Interface mutations in a minibinder against an actinomycete histidine phosphatase family protein

A leucine on a β-strand marked the centre of the site on the target, a histidine phosphatase family protein from Actinomycetes. Its backbone paired with a strand of the 81-residue starting minibinder, while its side chain lay against the binder's aromatic rings. All structures and changes in binding described here were computed, and none was checked by experiment.

Target sequence: MELALVRHAEPDRPEDQELRRDPGLSTAGREQARALAHRLRRGTWSALYASPQRRASETAAVIADVLGLEPRIAAGLAEFDYGRPYIHLEDLMRTGNDMMAAFRREDFSAYGTDAETIRHNSIEAIESIIAEHPGKRVVVVTHGAVINSFVGSFLGSKKLVFHHPTYTGVTQVMASRRGDREITCLNDSTHLRLPWPALCEQEMR

Starting binder sequence: MKSPYGPGTVLFQVDWPDKDAVKETVSLFKKSGIKRAIVFGPKVLDFSSSDFEVFTFDFEADDDDFEKTLKELLDYLDTLN

That leucine was L186. The binder's first strand, through V10 to Q13, ran along target I183 to S189. Its first helix met target L155, S157, K159 and F162, while its second strand and second helix reached the target's stretch from T190 onward. Each design added mutations to the incumbent, the best binder so far, and was compared with it.

The first design, Q13Y with L74Y, was predicted to be tolerated without benefit, so the starting binder remained the incumbent. Binder Y13 kept the backbone hydrogen bonds to target L186 and N187, but traded glutamine's bonds to S189 for packing along N187 to T190, possibly an even exchange. In the second helix, position 74 switched from target Q202 to R205.

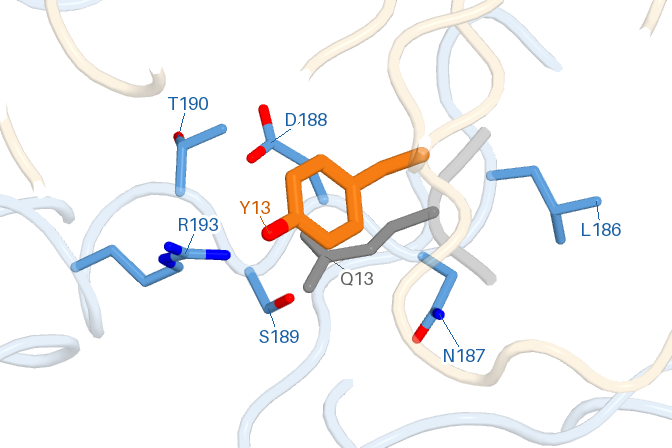
Q13Y, with the old side chain in gray, the new one in orange, and target residues including L186, N187 and S189 in blue. Each close-up shows one of several predicted models, with close polar atoms joined by dashes; the discussion ignores those that don't recur across predictions.

F29M with N81V underperformed in silico and was discarded. The variant could not be placed reliably on the target. Binder F29, in the first helix, had rested against target L186, whereas the terminal N81 had no stable contact. Replacing a rigid ring with flexible methionine was therefore the likelier cause, although the mutations were not separated.

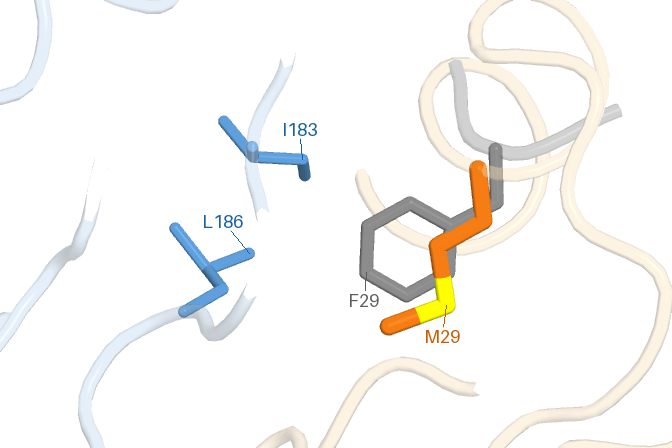
F29M beside target I183 and L186.

F40Y, made alone, was predicted to bind more tightly and became the incumbent. On the second strand, phenylalanine had contacted target T190 and L194. Tyrosine lay against target D188, T190 and W196, and hydrogen-bonded to D188 and the backbone of S189 and T190. The added hydroxyl probably suited this polar patch, where a bare ring could offer only packing. As the binder resettled, its Q13 gained a bond to target T166 and its Y5 lost one to D188.

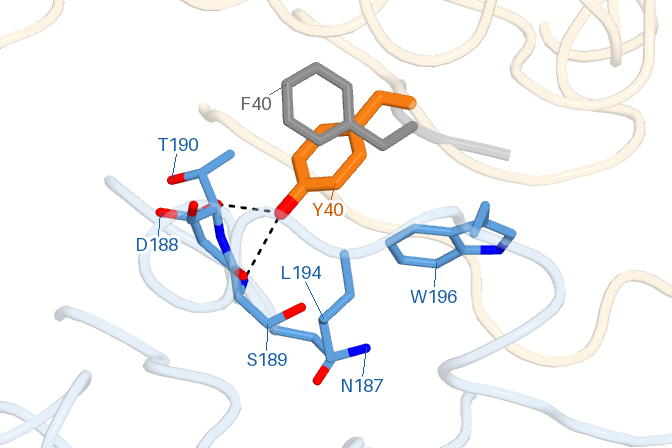
F40Y among target D188, S189, T190, L194 and W196.

With P42Y, the modelled interface neither improved nor deteriorated, and the mutation was not kept. The second-strand proline had made no lasting contact, while tyrosine reached target P197. The added contact was apparently worth little, or was offset by losing proline's restraint on the backbone.

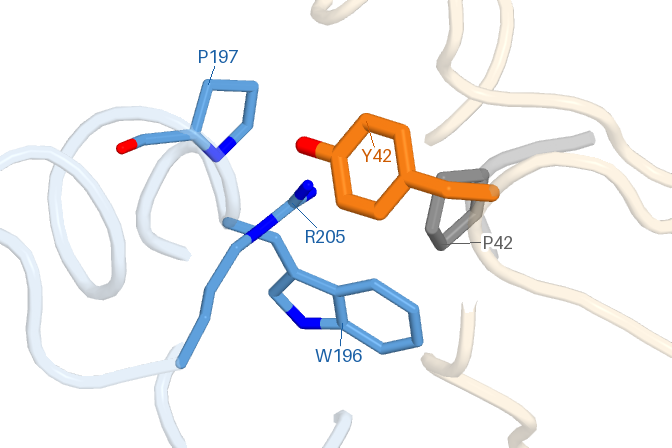
P42Y near target W196, P197 and R205.

K2I with S3T was predicted to be severely damaging, and no dependable binding arrangement emerged. In the incumbent's N-terminal loop, K2 had grazed target M174 and S3 had rested on T184. Adjacent β-branched residues may have restricted the loop, but these modest contacts did not explain so large a loss.

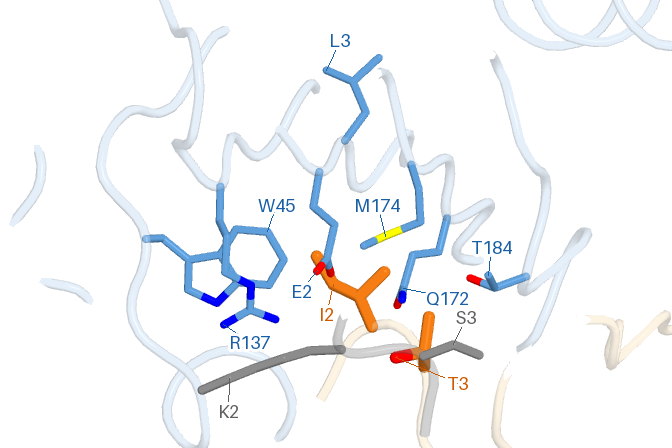
K2I and S3T, with the variant superimposed on the earlier design's pose, near target Q172, M174 and T184.

The design carrying M1Q and L11I was predicted to bind more weakly. Binder position 1 lost its contact with target M174. In the first strand, I11 preserved the backbone pairing with target T184 and L186 but no longer touched C185, and the binder moved. Isoleucine branches closer to the backbone than leucine and may have fitted less well, though either lost contact could have mattered.

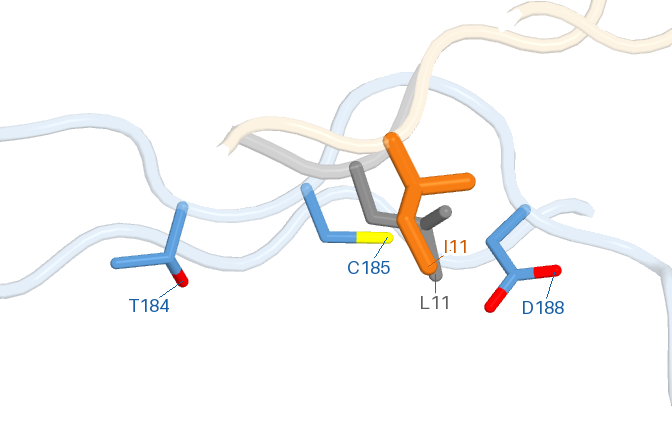
L11I opposite target T184, C185 and D188.

L11H with E24S underperformed the incumbent by a wide margin in silico. Binder H11 retained leucine's contacts and added target C200. In the first helix, S24 gave up glutamate's hydrogen bond to target S157 and its contact with F162, and only brushed K159. Serine's shorter reach, a polar ring in place of leucine, or both may have accounted for the decline.

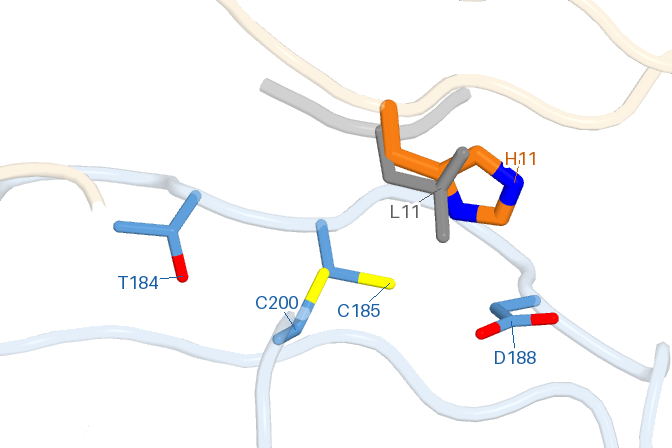
L11H with target T184, C185, D188 and C200.

When L28Y was combined with L74Y, the modelled interface deteriorated sharply. Binder L28, in the first helix, had fitted against target L155, S157 and F162, and tyrosine exchanged L155 for G156. Position 74 moved from target T190 to L194 as the binder repositioned. Because L74Y had been tolerated in another combination, excess bulk at position 28 seemed the more probable cause.

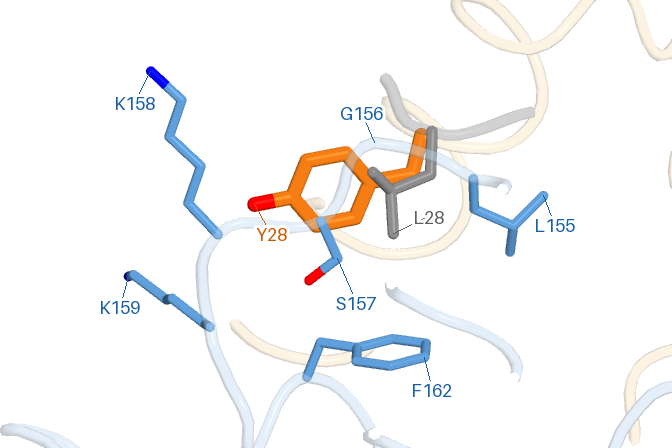
L28Y against target L155, G156, S157 and F162.

F12Y with V54I outperformed the incumbent in silico, and both mutations were carried forward alongside F40Y. First-strand Y12 stayed against target L186 but left H163, while position 54, in the third strand, had no stable target contact before or after. In the first helix, binder E24 gained a salt bridge to target K159 and binder F29 reached L155 and I183, although binder L28 lost F162. The new hydroxyl showed no bond to the target, so the benefit may have arisen indirectly, through the seating of that helix.

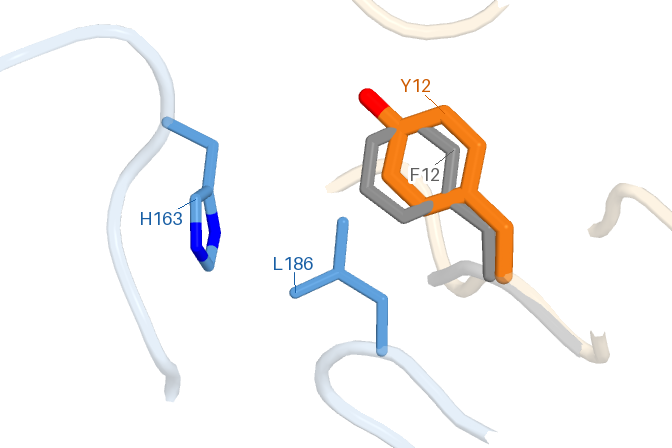
F12Y beside target H163 and L186.

Y12I with V14F was predicted to be damaging. Binder I12 still touched target L186, and F14, further along the strand, reached H163 where valine had made no contact. The binder was displaced, however, and its V10 and L11 lost target I183 and C185, respectively. Moving the aromatic ring along the strand appeared to disturb more packing than it supplied.

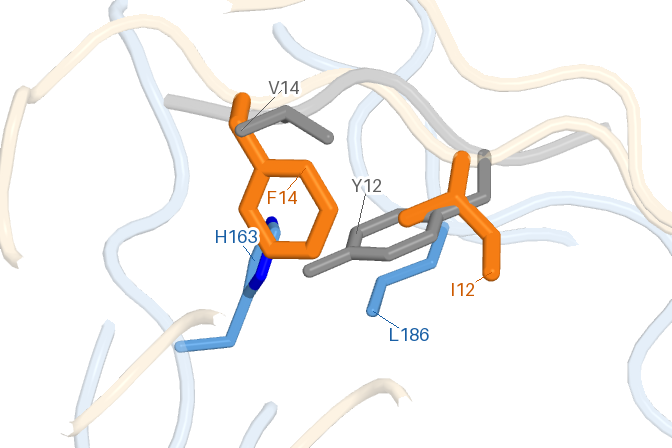
Y12I and V14F with target H163 and L186.

For Q13S with L73T, the prediction was weaker binding. Binder S13 preserved the strand pairing and bonded to the backbone of target N187 and S189, but lost the bonds to the T166 and S189 side chains, presumably because it was too short. In the second helix, T73 lost a marginal contact with target T190, as neighbouring L74 lost a firmer one. A new salt bridge from binder D18 to target R104 did not compensate.

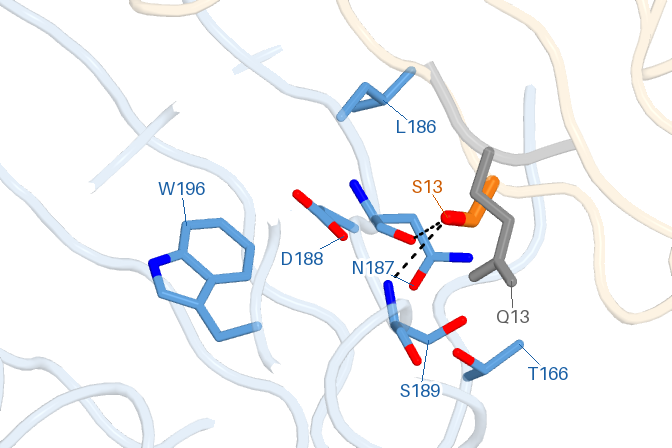
Q13S near target T166, L186, N187 and S189.

The reversion Y40F, paired with A61G, underperformed in silico. Binder F40 still lay against target T190, but the hydrogen bonds to D188 and the S189 backbone disappeared. Loop position 61 had no stable target contact in either form. Glycine's flexibility may have contributed, but the result agreed with the earlier single mutation in favoring a hydroxyl at position 40.

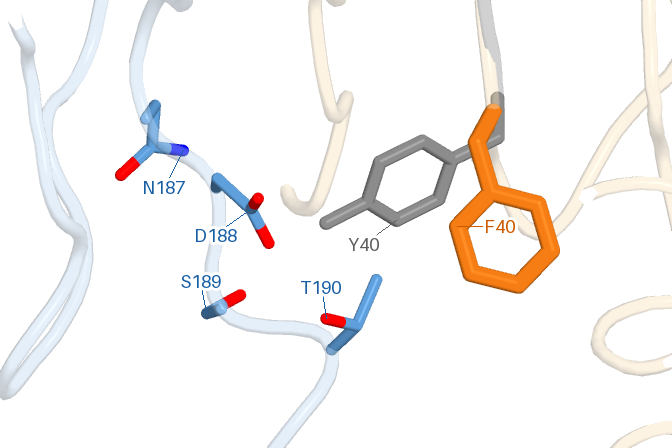
Y40F beside target D188, S189 and T190.

Y12L with L74E was predicted to bind more weakly than the incumbent. Binder L12 maintained contact with target L186, and E74 replaced packing against T190 with a salt bridge to R193. Elsewhere, binder F29 lost target I183. An exposed salt bridge often yields little because both charges must shed water, and the smaller residue at position 12 may also have supported its neighbours less well.

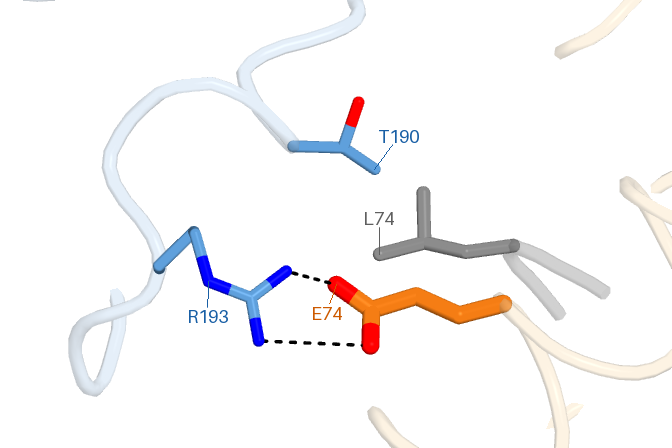
L74E with target T190 and R193.

With P4I and the reversion Y12F, the modelled interface deteriorated. Loop position 4 lost its faint contacts with target Q172 and T184. Binder F12 regained target H163 alongside L186, but the binder shifted and its L11 parted from C185. This was consistent with a preference for tyrosine at position 12, although removing the proline could also have been responsible.

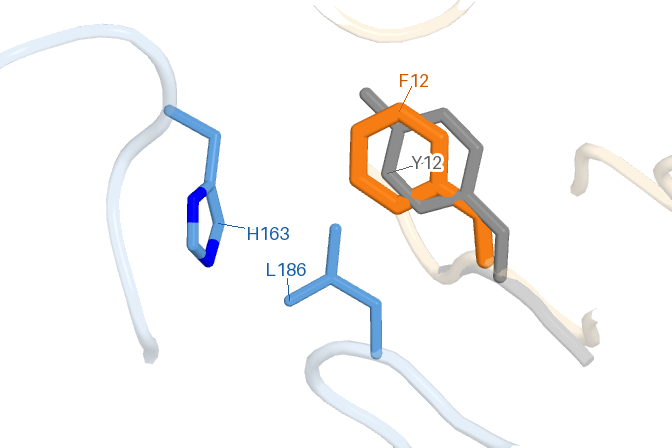
Y12F next to target H163 and L186.

S3H with V10W was predicted to bind far more weakly. Binder V10 had lain along target I183, T184 and C185. Tryptophan lost that packing and formed a backbone bond with L186, while binder L11 lost its backbone bond to T184. Binder H3 left target T184 and bonded to D188. The pattern suggested that the paired strands had slipped out of register, plausibly because the indole could not fit in valine's place.

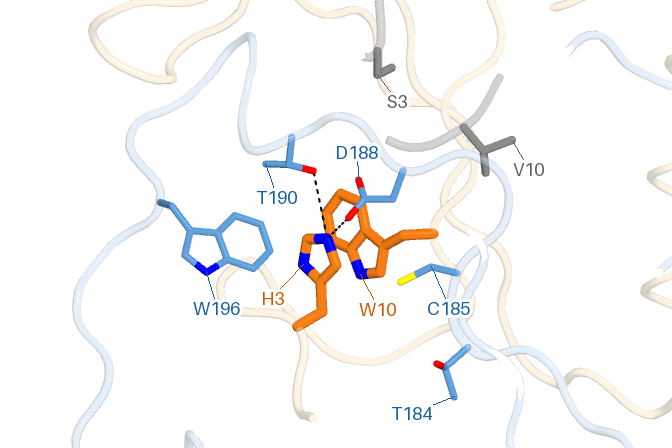
V10W and S3H, with the old binder superimposed on the new pose, near target T184, C185 and D188.

The combination of Y5E and L28T underperformed in silico. Binder Y5 had skimmed target R39, T184, C185 and D188, whereas glutamate held no contact, perhaps being repelled by D188. Binder T28 still met target L155 and S157, though with less nonpolar surface to offer. The binder also moved, drawing its V10 away from target T184 and C185.

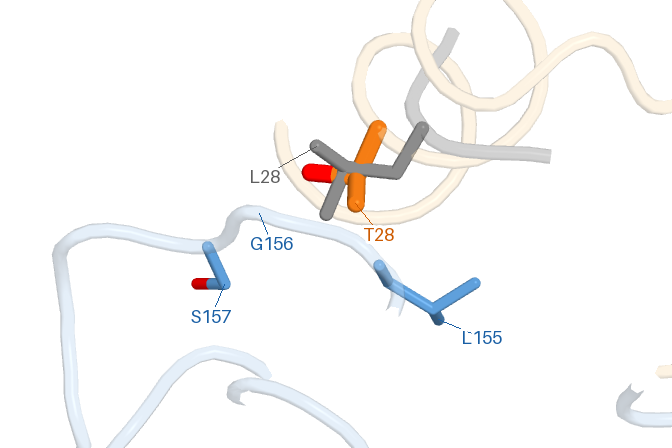
L28T beside target L155, G156 and S157.

L28V with F66L was predicted to be strongly damaging. Binder V28 remained in contact with target L155 and S157, while L66, in the second helix, lost the contact that phenylalanine had made with R193. The salt bridge from binder E24 to target K159 also disappeared. Smaller side chains may have loosened both helices against the target, but their separate effects were unresolved.

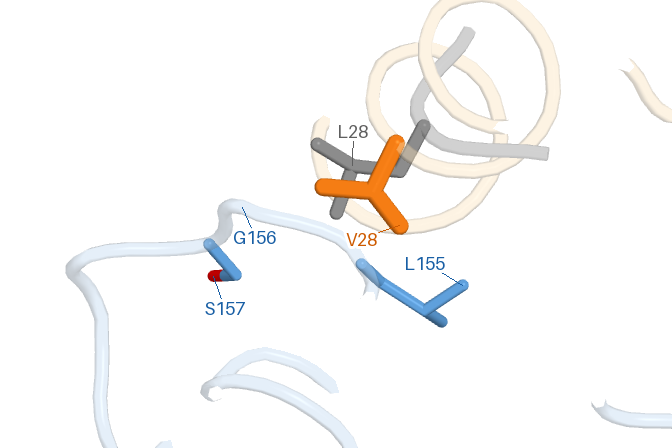
L28V near target L155, G156 and S157.

W16F with F52Y was predicted to be advantageous, and both mutations were kept. In the loop after the first strand, W16 had only glanced off target M93, R104 and H164, whereas F16 settled against M93. On the third strand, F52 had made no stable contact, but Y52 met target T190, R193, P197 and L199 and hydrogen-bonded to R193. The binder reoriented, bringing its L11 against target C200 and its G8 backbone to E182. Y52 showed the more extensive change, and its hydroxyl-bearing ring plausibly suited this partly polar surface, but neither mutation was tested alone.

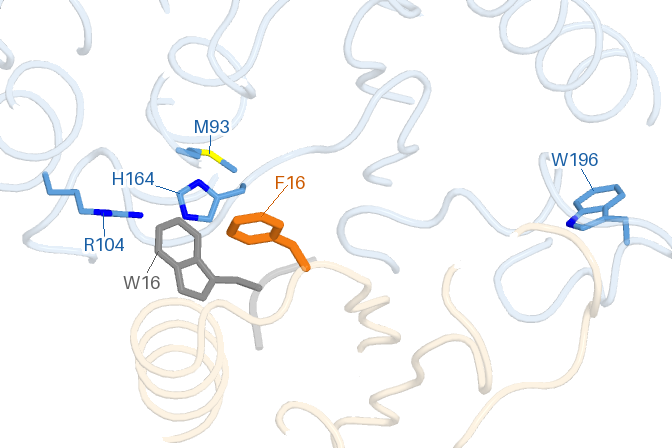
W16F with target M93, R104, H164 and W196.

This design was the best overall. It carried F12Y, W16F, F40Y, F52Y and V54I, far outperformed the starting binder in silico, and had a confidently modelled interface.

Final binder sequence: MKSPYGPGTVLYQVDFPDKDAVKETVSLFKKSGIKRAIVYGPKVLDFSSSDYEIFTFDFEADDDDFEKTLKELLDYLDTLN

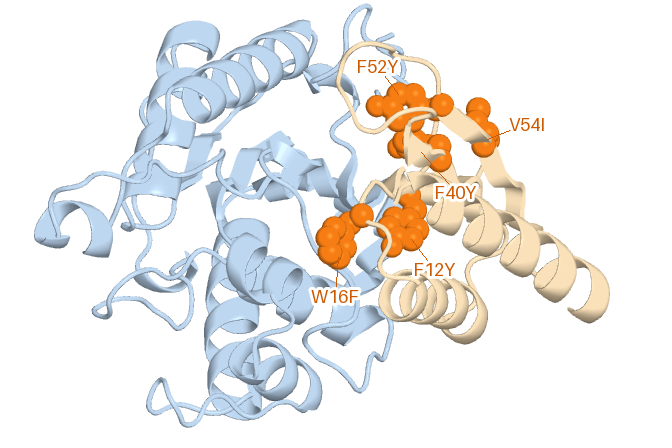
The whole final complex, with the target in pale blue, the binder in pale orange, and side chains that differ from the start as orange spheres.

The predictions favored a binder strand paired with target T184 to L186, presenting a compact valine at position 10, leucine at 11 and tyrosine at 12. At position 13, glutamine reached target S189, and a design with tyrosine was tolerated where one with serine was not. In the first helix, the preferred residues were glutamate at 24 near target K159, leucine at 28 against L155, and phenylalanine at 29 over L186. The preceding loop placed binder F16 on target M93 and binder D18 in a salt bridge with R104. The clearest preference was for tyrosine at 40, which combined packing with a hydrogen bond to target D188. In the best design, tyrosine at 52 did likewise at target R193, which the backbone of binder residues 44 to 46 and 49 also engaged.

The predictions disfavored designs with a bulky residue at position 10, a larger or β-branched one at 28, a short one at 24, β-branched residues at 2 and 3, or no aromatic ring at 12, 29 or 66, although all of these came from paired mutations. An extra contact or salt bridge was not sufficient in itself. The modelled target favored a binder that preserved strand register and close hydrophobic fit while placing tyrosine hydroxyls within reach of its polar groups.